# Mutating a minibinder against AcuB

The target is a putative bacterial acetoin utilization protein, AcuB, or possibly one domain of it.

Target sequence: MELSIADIMVTRVVTVEMDDRLQLVKEIFDQASFHHLPVVDEDGTLSGMLSERDLLRAISPHIGAIGETNRDQETLLKRVHQVMTREPVTIAPHKSLDDASLLMLEYSIGSLPVLEDGKLVGIITWKDLLRAYSHLGRRP

The site is largely helical, with hydrophobic side chains bordered by charged ones. A two-helix minibinder of 64 residues lies against it.

Starting binder: SIEELKEMLKMAEEIIKELRRRLRENGEPDPELRMMLKIIKAMHRQLFEEYEEEVEEEEEEEEQ

The site includes the target's Leu105, Trp126, Leu130 and Tyr133, along with Asp98 and Lys127. All structures and binding effects here are computed, not measured. Each candidate is made from and compared with the reference, the best design so far.

## I39V

Binder Ile39 rests against target Asp98 and Leu102. What does shortening it to valine do?

Predicted binding is reduced, and the binder cannot be placed reliably. The missing methyl group probably helps fill this patch.

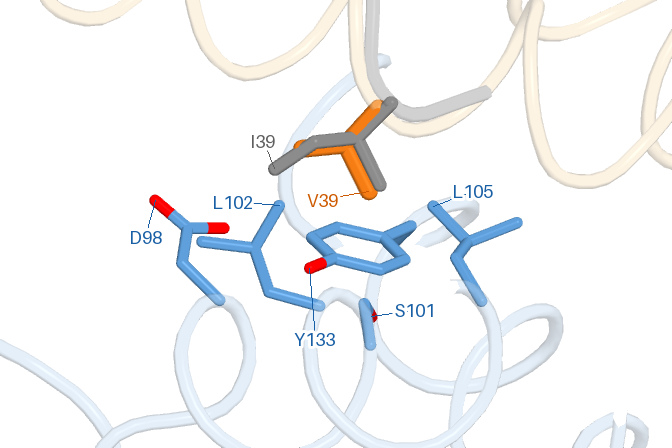
I39V near target Asp98 and Leu102, with the old side chain gray, the new one orange and target residues blue. Only one of the repeated predictions is pictured each time, with dashes for its possible hydrogen bonds; the text counts only contacts that most of the models share.

## E7W

Binder Glu7 forms a salt bridge with target Lys127. How does tryptophan compare?

This candidate is less likely to bind, by the model, and its placement is uncertain. Losing the charge pair is a plausible cause.

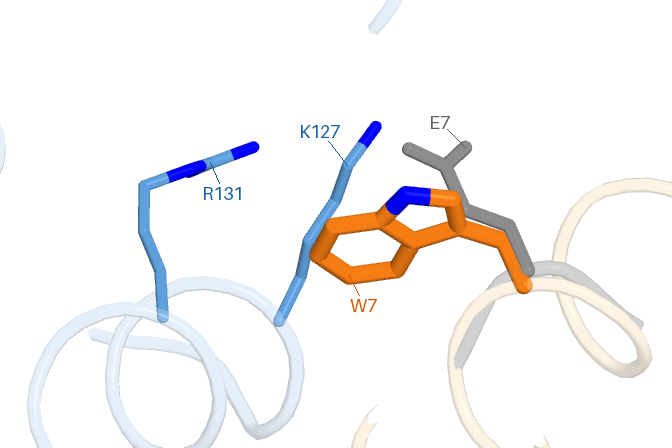
E7W beside target Lys127 and Arg131.

## E4K, A12N, I15V and E54Q

Binder Glu4 hydrogen-bonds to target His35, Ala12 grazes target Leu130, Ile15 meets target Leu130, Tyr133 and Ser134, and Glu54 has no regular partner. What if all four change?

Predicted binding is greatly reduced, leaving no trustworthy structure. Thinner packing at position 15 could contribute, but no mutation is isolated.

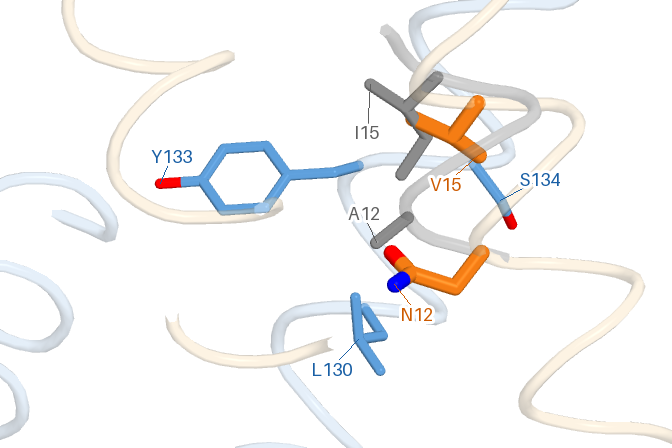
I15V and A12N near target Leu130, Tyr133 and Ser134.

## E7L

What happens when leucine replaces binder Glu7, the partner of target Lys127?

The model finds binding far less likely and settles on no clear arrangement. Neither leucine nor tryptophan can pair with lysine's charge as glutamate does, which suggests that the salt bridge matters.

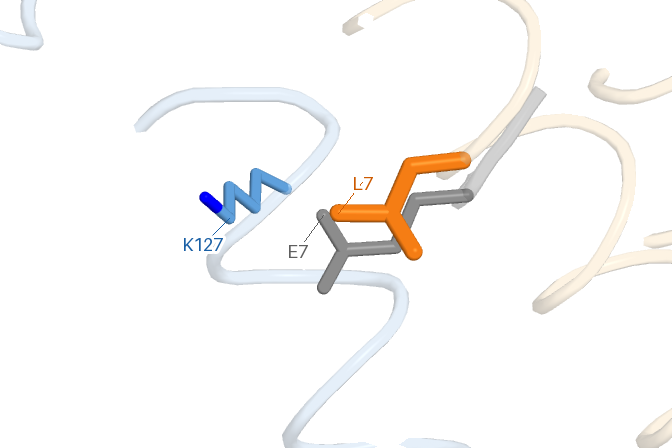
E7L beside target Lys127.

## A42F

Binder Ala42 sits against target Leu105. How does phenylalanine fare there?

Predicted binding is reduced. The ring still meets Leu105, but the binder shifts: Glu7 loses its salt bridge, Ile15 leaves target Leu130, and Glu4 trades its hydrogen bond to target His35 for a salt bridge with target Arg131. The bulk seems to displace the binder at a cost that new contacts do not repay.

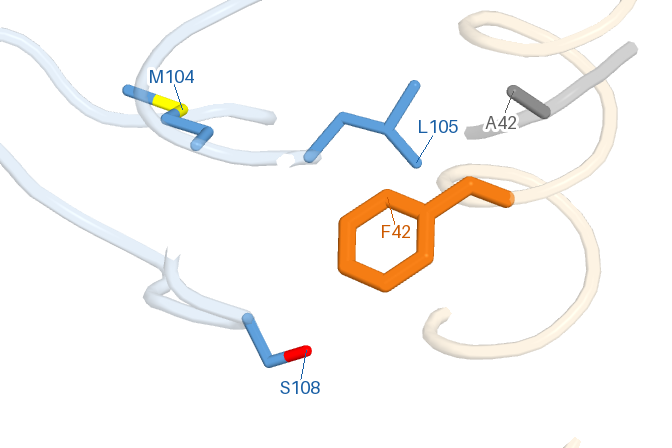
A42F near target Met104, Leu105 and Ser108.

## M36H

Binder Met36 lies against target Tyr133. What does histidine change?

Predicted binding is improved, and this candidate becomes the reference. His36 keeps the tyrosine contact, while binder Met43 gains target Leu105 and leaves target Ser101 and Leu129. A compact, polar ring may suit the tyrosine better than a flexible chain does.

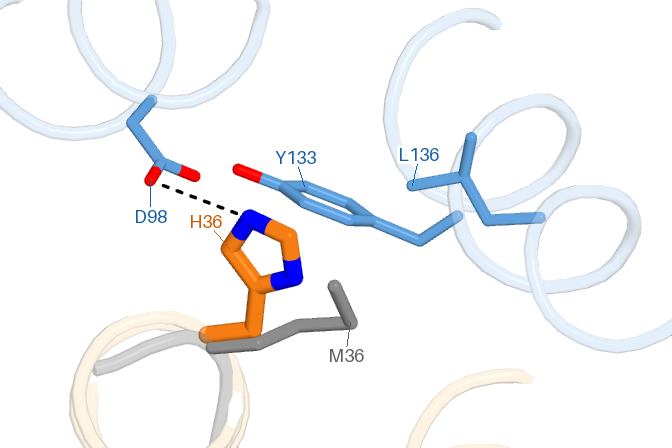
M36H near target Asp98, Tyr133 and Leu136.

## E50V

Binder Glu50 makes no lasting contact with the target. Does valine make a difference?

Predicted binding is essentially unchanged, so the reference stands. Val50 also finds no regular partner, which probably explains the tolerance.

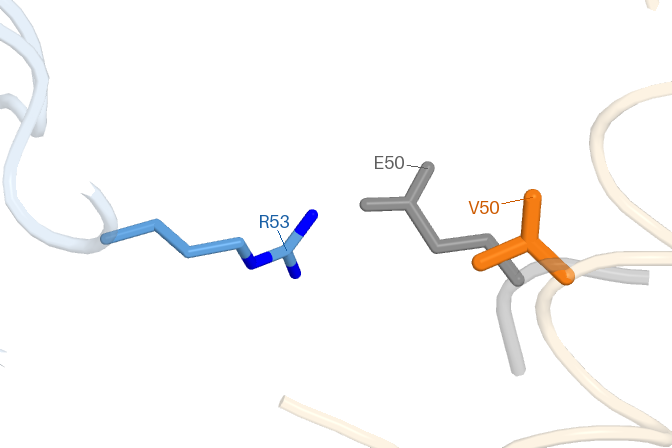
E50V near target Arg53.

## E13Q

Binder Glu13 also lacks a consistent target contact. What follows from neutralizing it to glutamine?

Binding becomes less likely, by the model. Gln13 remains unengaged, so the contacts do not explain this result.

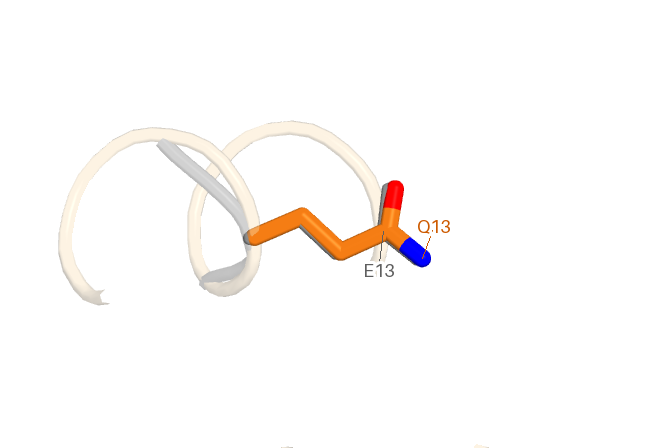
E13Q, with no target residue close enough to show.

## E4Y

Binder Glu4 both touches and hydrogen-bonds to target His35. How does tyrosine do in its place?

It reduces predicted binding. Tyr4 touches His35 without the hydrogen bond, and the reference's salt bridge between binder Glu54 and target Arg53 disappears. Either loss could contribute.

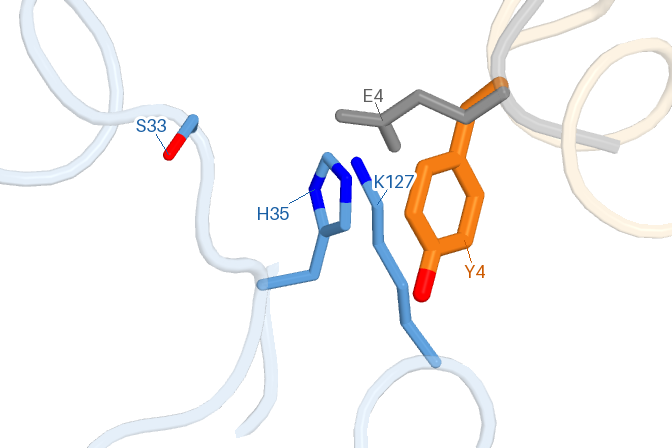
E4Y near target Ser33, His35 and Lys127.

## E7D, M11Q, M43Y and Q46I

Binder Glu7 pairs with target Lys127, and Met11 touches that lysine plus target Leu130 and Arg131. Binder Met43 and Gln46 both meet target Leu105 and Trp126, with Met43 also reaching Leu130. What does replacing all four do?

Predicted binding falls sharply, with no dependable placement. Tyrosine may crowd the hydrophobic center and glutamine may be too polar at position 11, but the effects cannot be separated.

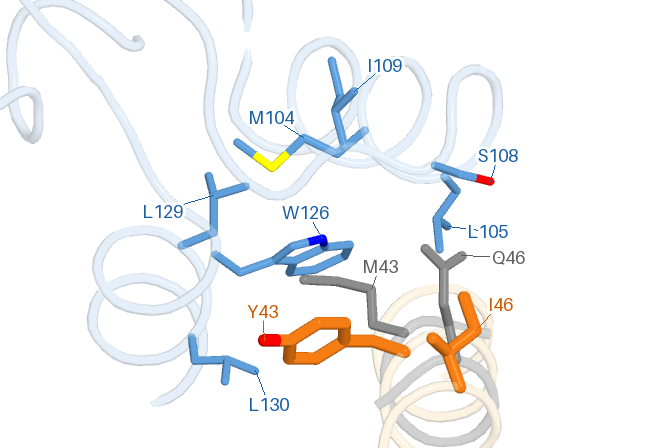
M43Y and Q46I near target Leu105, Trp126 and Leu130.

## E60A

Binder Glu60, near the chain's end, has no stable target partner. What is the effect of alanine?

The candidate is about as likely to bind as the reference, by the model, and is not kept. Ala60 stays unengaged. The bridge from binder Glu54 to target Arg53 is lost here too, suggesting that it matters little.

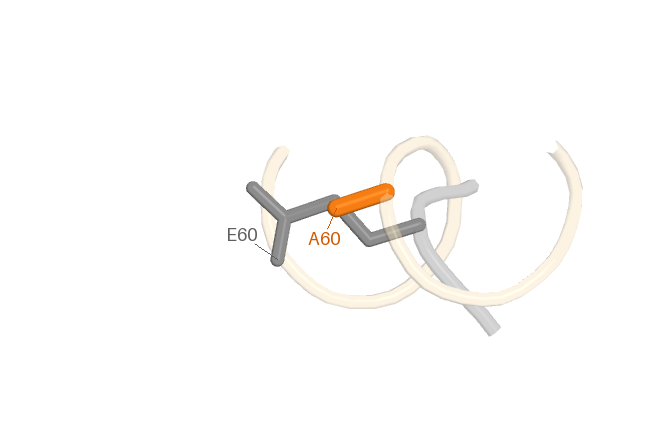
E60A, with no target residue nearby.

## I39S

How does serine compare with binder Ile39 against target Asp98 and Leu102?

Predicted binding is strongly reduced, and the complex is uncertain. Serine is smaller and more polar than valine and costs more, consistent with a need for hydrophobic bulk.

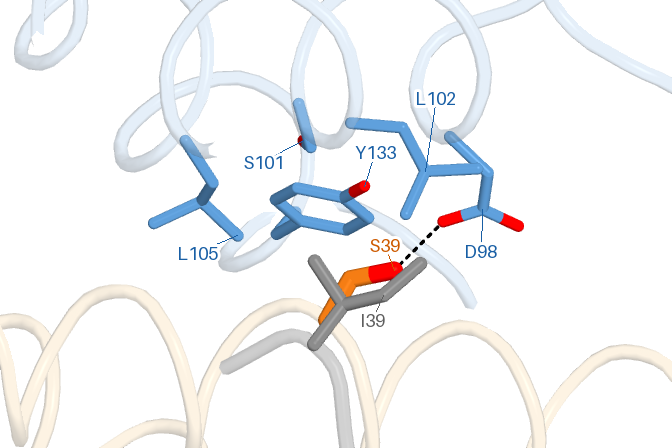
I39S near target Asp98, Leu102 and Leu105.

## E4Y, M8L, M35R and E50V

Binder Glu4 hydrogen-bonds to target His35, Met8 meets target Lys127 and Leu130, Met35 brushes target Asp98, and Glu50 has no regular partner. How does this combination fare?

Binding is more likely, by the model, and all four mutations enter the reference. Arg35 forms a salt bridge with Asp98, Leu8 keeps methionine's partners, Tyr4 touches His35, and Val50 remains free. Binder Gln46 gains a hydrogen bond to the backbone of target Leu105.

Alone, E4Y was unfavorable and E50V neutral. The new charge pair is therefore an attractive explanation, although M8L or a combined effect could be responsible.

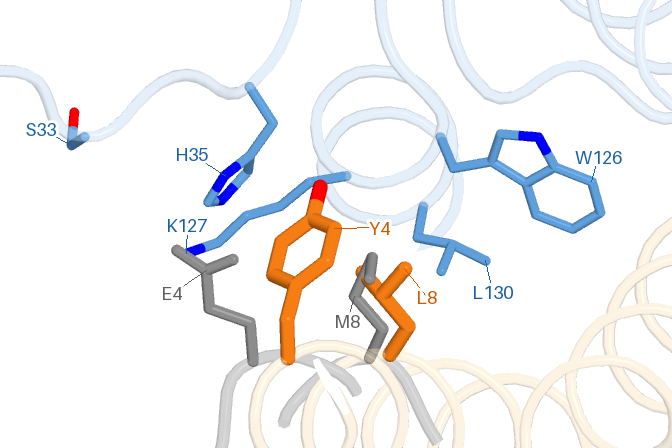
M8L and E4Y near target His35, Lys127 and Leu130.

## L47I

Binder Leu47 leans on target Trp126. What does its isomer isoleucine do?

Predicted binding improves, so L47I is carried forward. Ile47 still meets Trp126, binder Leu8 now reaches that ring, and binder Gln46 adds hydrogen bonds to it and to the backbone of target Met104. Branching nearer the backbone may let the helices settle more snugly around the tryptophan.

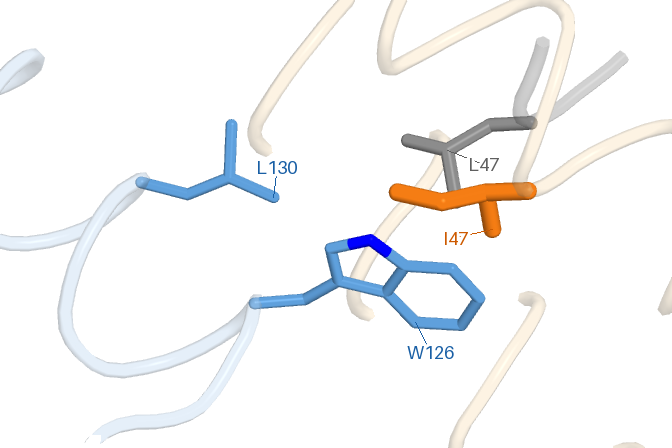
L47I beside target Trp126 and Leu130.

## L5Y

Binder Leu5 only skims target Trp126. What comes of a larger tyrosine?

Predicted binding stays about the same, and the reference is retained. Tyr5 rests on Trp126 and binder Val50 reaches target Arg53, but these contacts apparently add little.

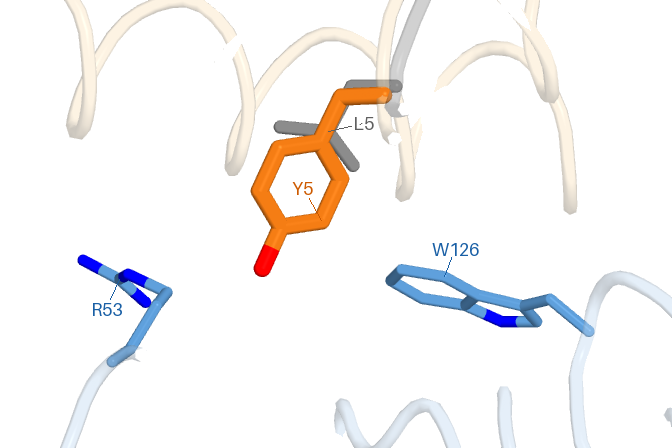
L5Y near target Arg53 and Trp126.

## E63G

Binder Glu63 has no persistent target contact. Does a glycine matter here?

The model shows no appreciable change in binding, and the mutation is left out. Gly63 is likewise unengaged, and flexibility so near the terminus probably costs little.

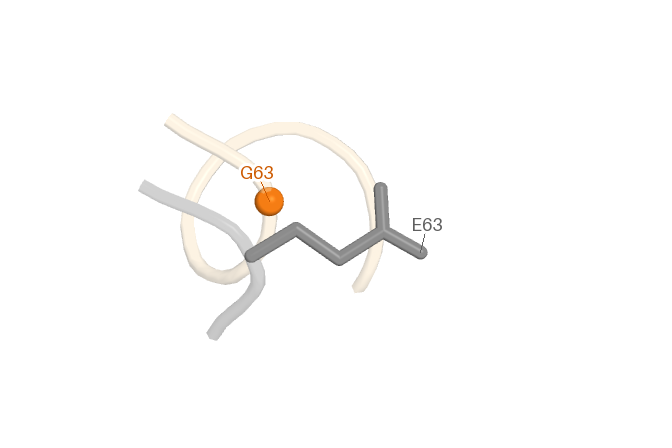
E63G, with no target residue in range.

## E18D, A42S, R45A and E54A

Binder Glu18 grazes target Gly137 and Arg138, Ala42 meets target Leu105, Arg45 has no regular partner, and Glu54 now just brushes target Arg53. What happens when these change together?

Predicted binding is roughly unchanged, and the reference stays. Ser42 keeps the Leu105 contact, Asp18 grazes Arg138, and neither new alanine engages the target. Serine is presumably small enough for position 42, and the other positions appear peripheral.

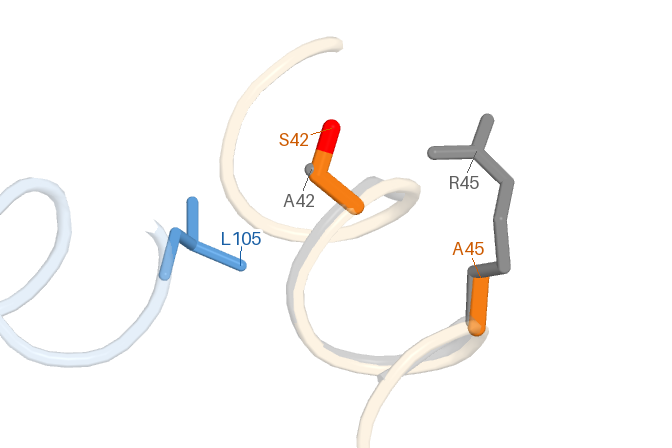
A42S and R45A near target Leu105.

## The resulting design

The best design is the L47I candidate, which also carries E4Y, M8L, M35R, M36H and E50V. Its predicted binding is greatly improved over the start, and its interface is modelled with confidence.

Final binder: SIEYLKELLKMAEEIIKELRRRLRENGEPDPELRRHLKIIKAMHRQIFEVYEEEVEEEEEEEEQ

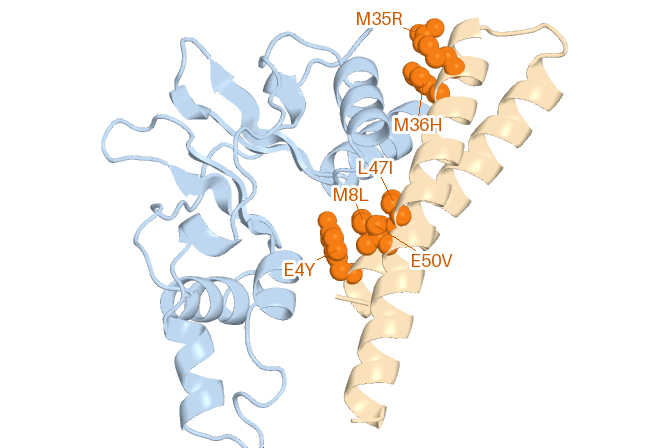
The final complex, with the target pale blue, the binder pale orange and side chains that differ from the start as orange spheres.

## What this target wants from a binder

The predictions favor a hydrophobic face, made of binder Leu8, Met11, Ile15, Ile40, Met43 and Ile47, over target Leu105, Trp126, Leu130 and Tyr133. On the binder, they prefer isoleucine at 39 and 47, histidine at 36 and a small residue at 42.

Around that face, the favored design pairs binder Glu7 with target Lys127 and binder Arg35 with target Asp98, while binder Arg22 and Gln46 hydrogen-bond to the target backbone. Binder Glu57 also pairs with target Arg53 and Arg57. Of these polar positions, only Glu7 was tested alone.

The predictions argue against shrinking binder Ile39, making position 7 hydrophobic or putting a bulky ring at 42. The mutations tried in the binder's tail are tolerated, but E13Q shows that a position without target contacts is not always free to change.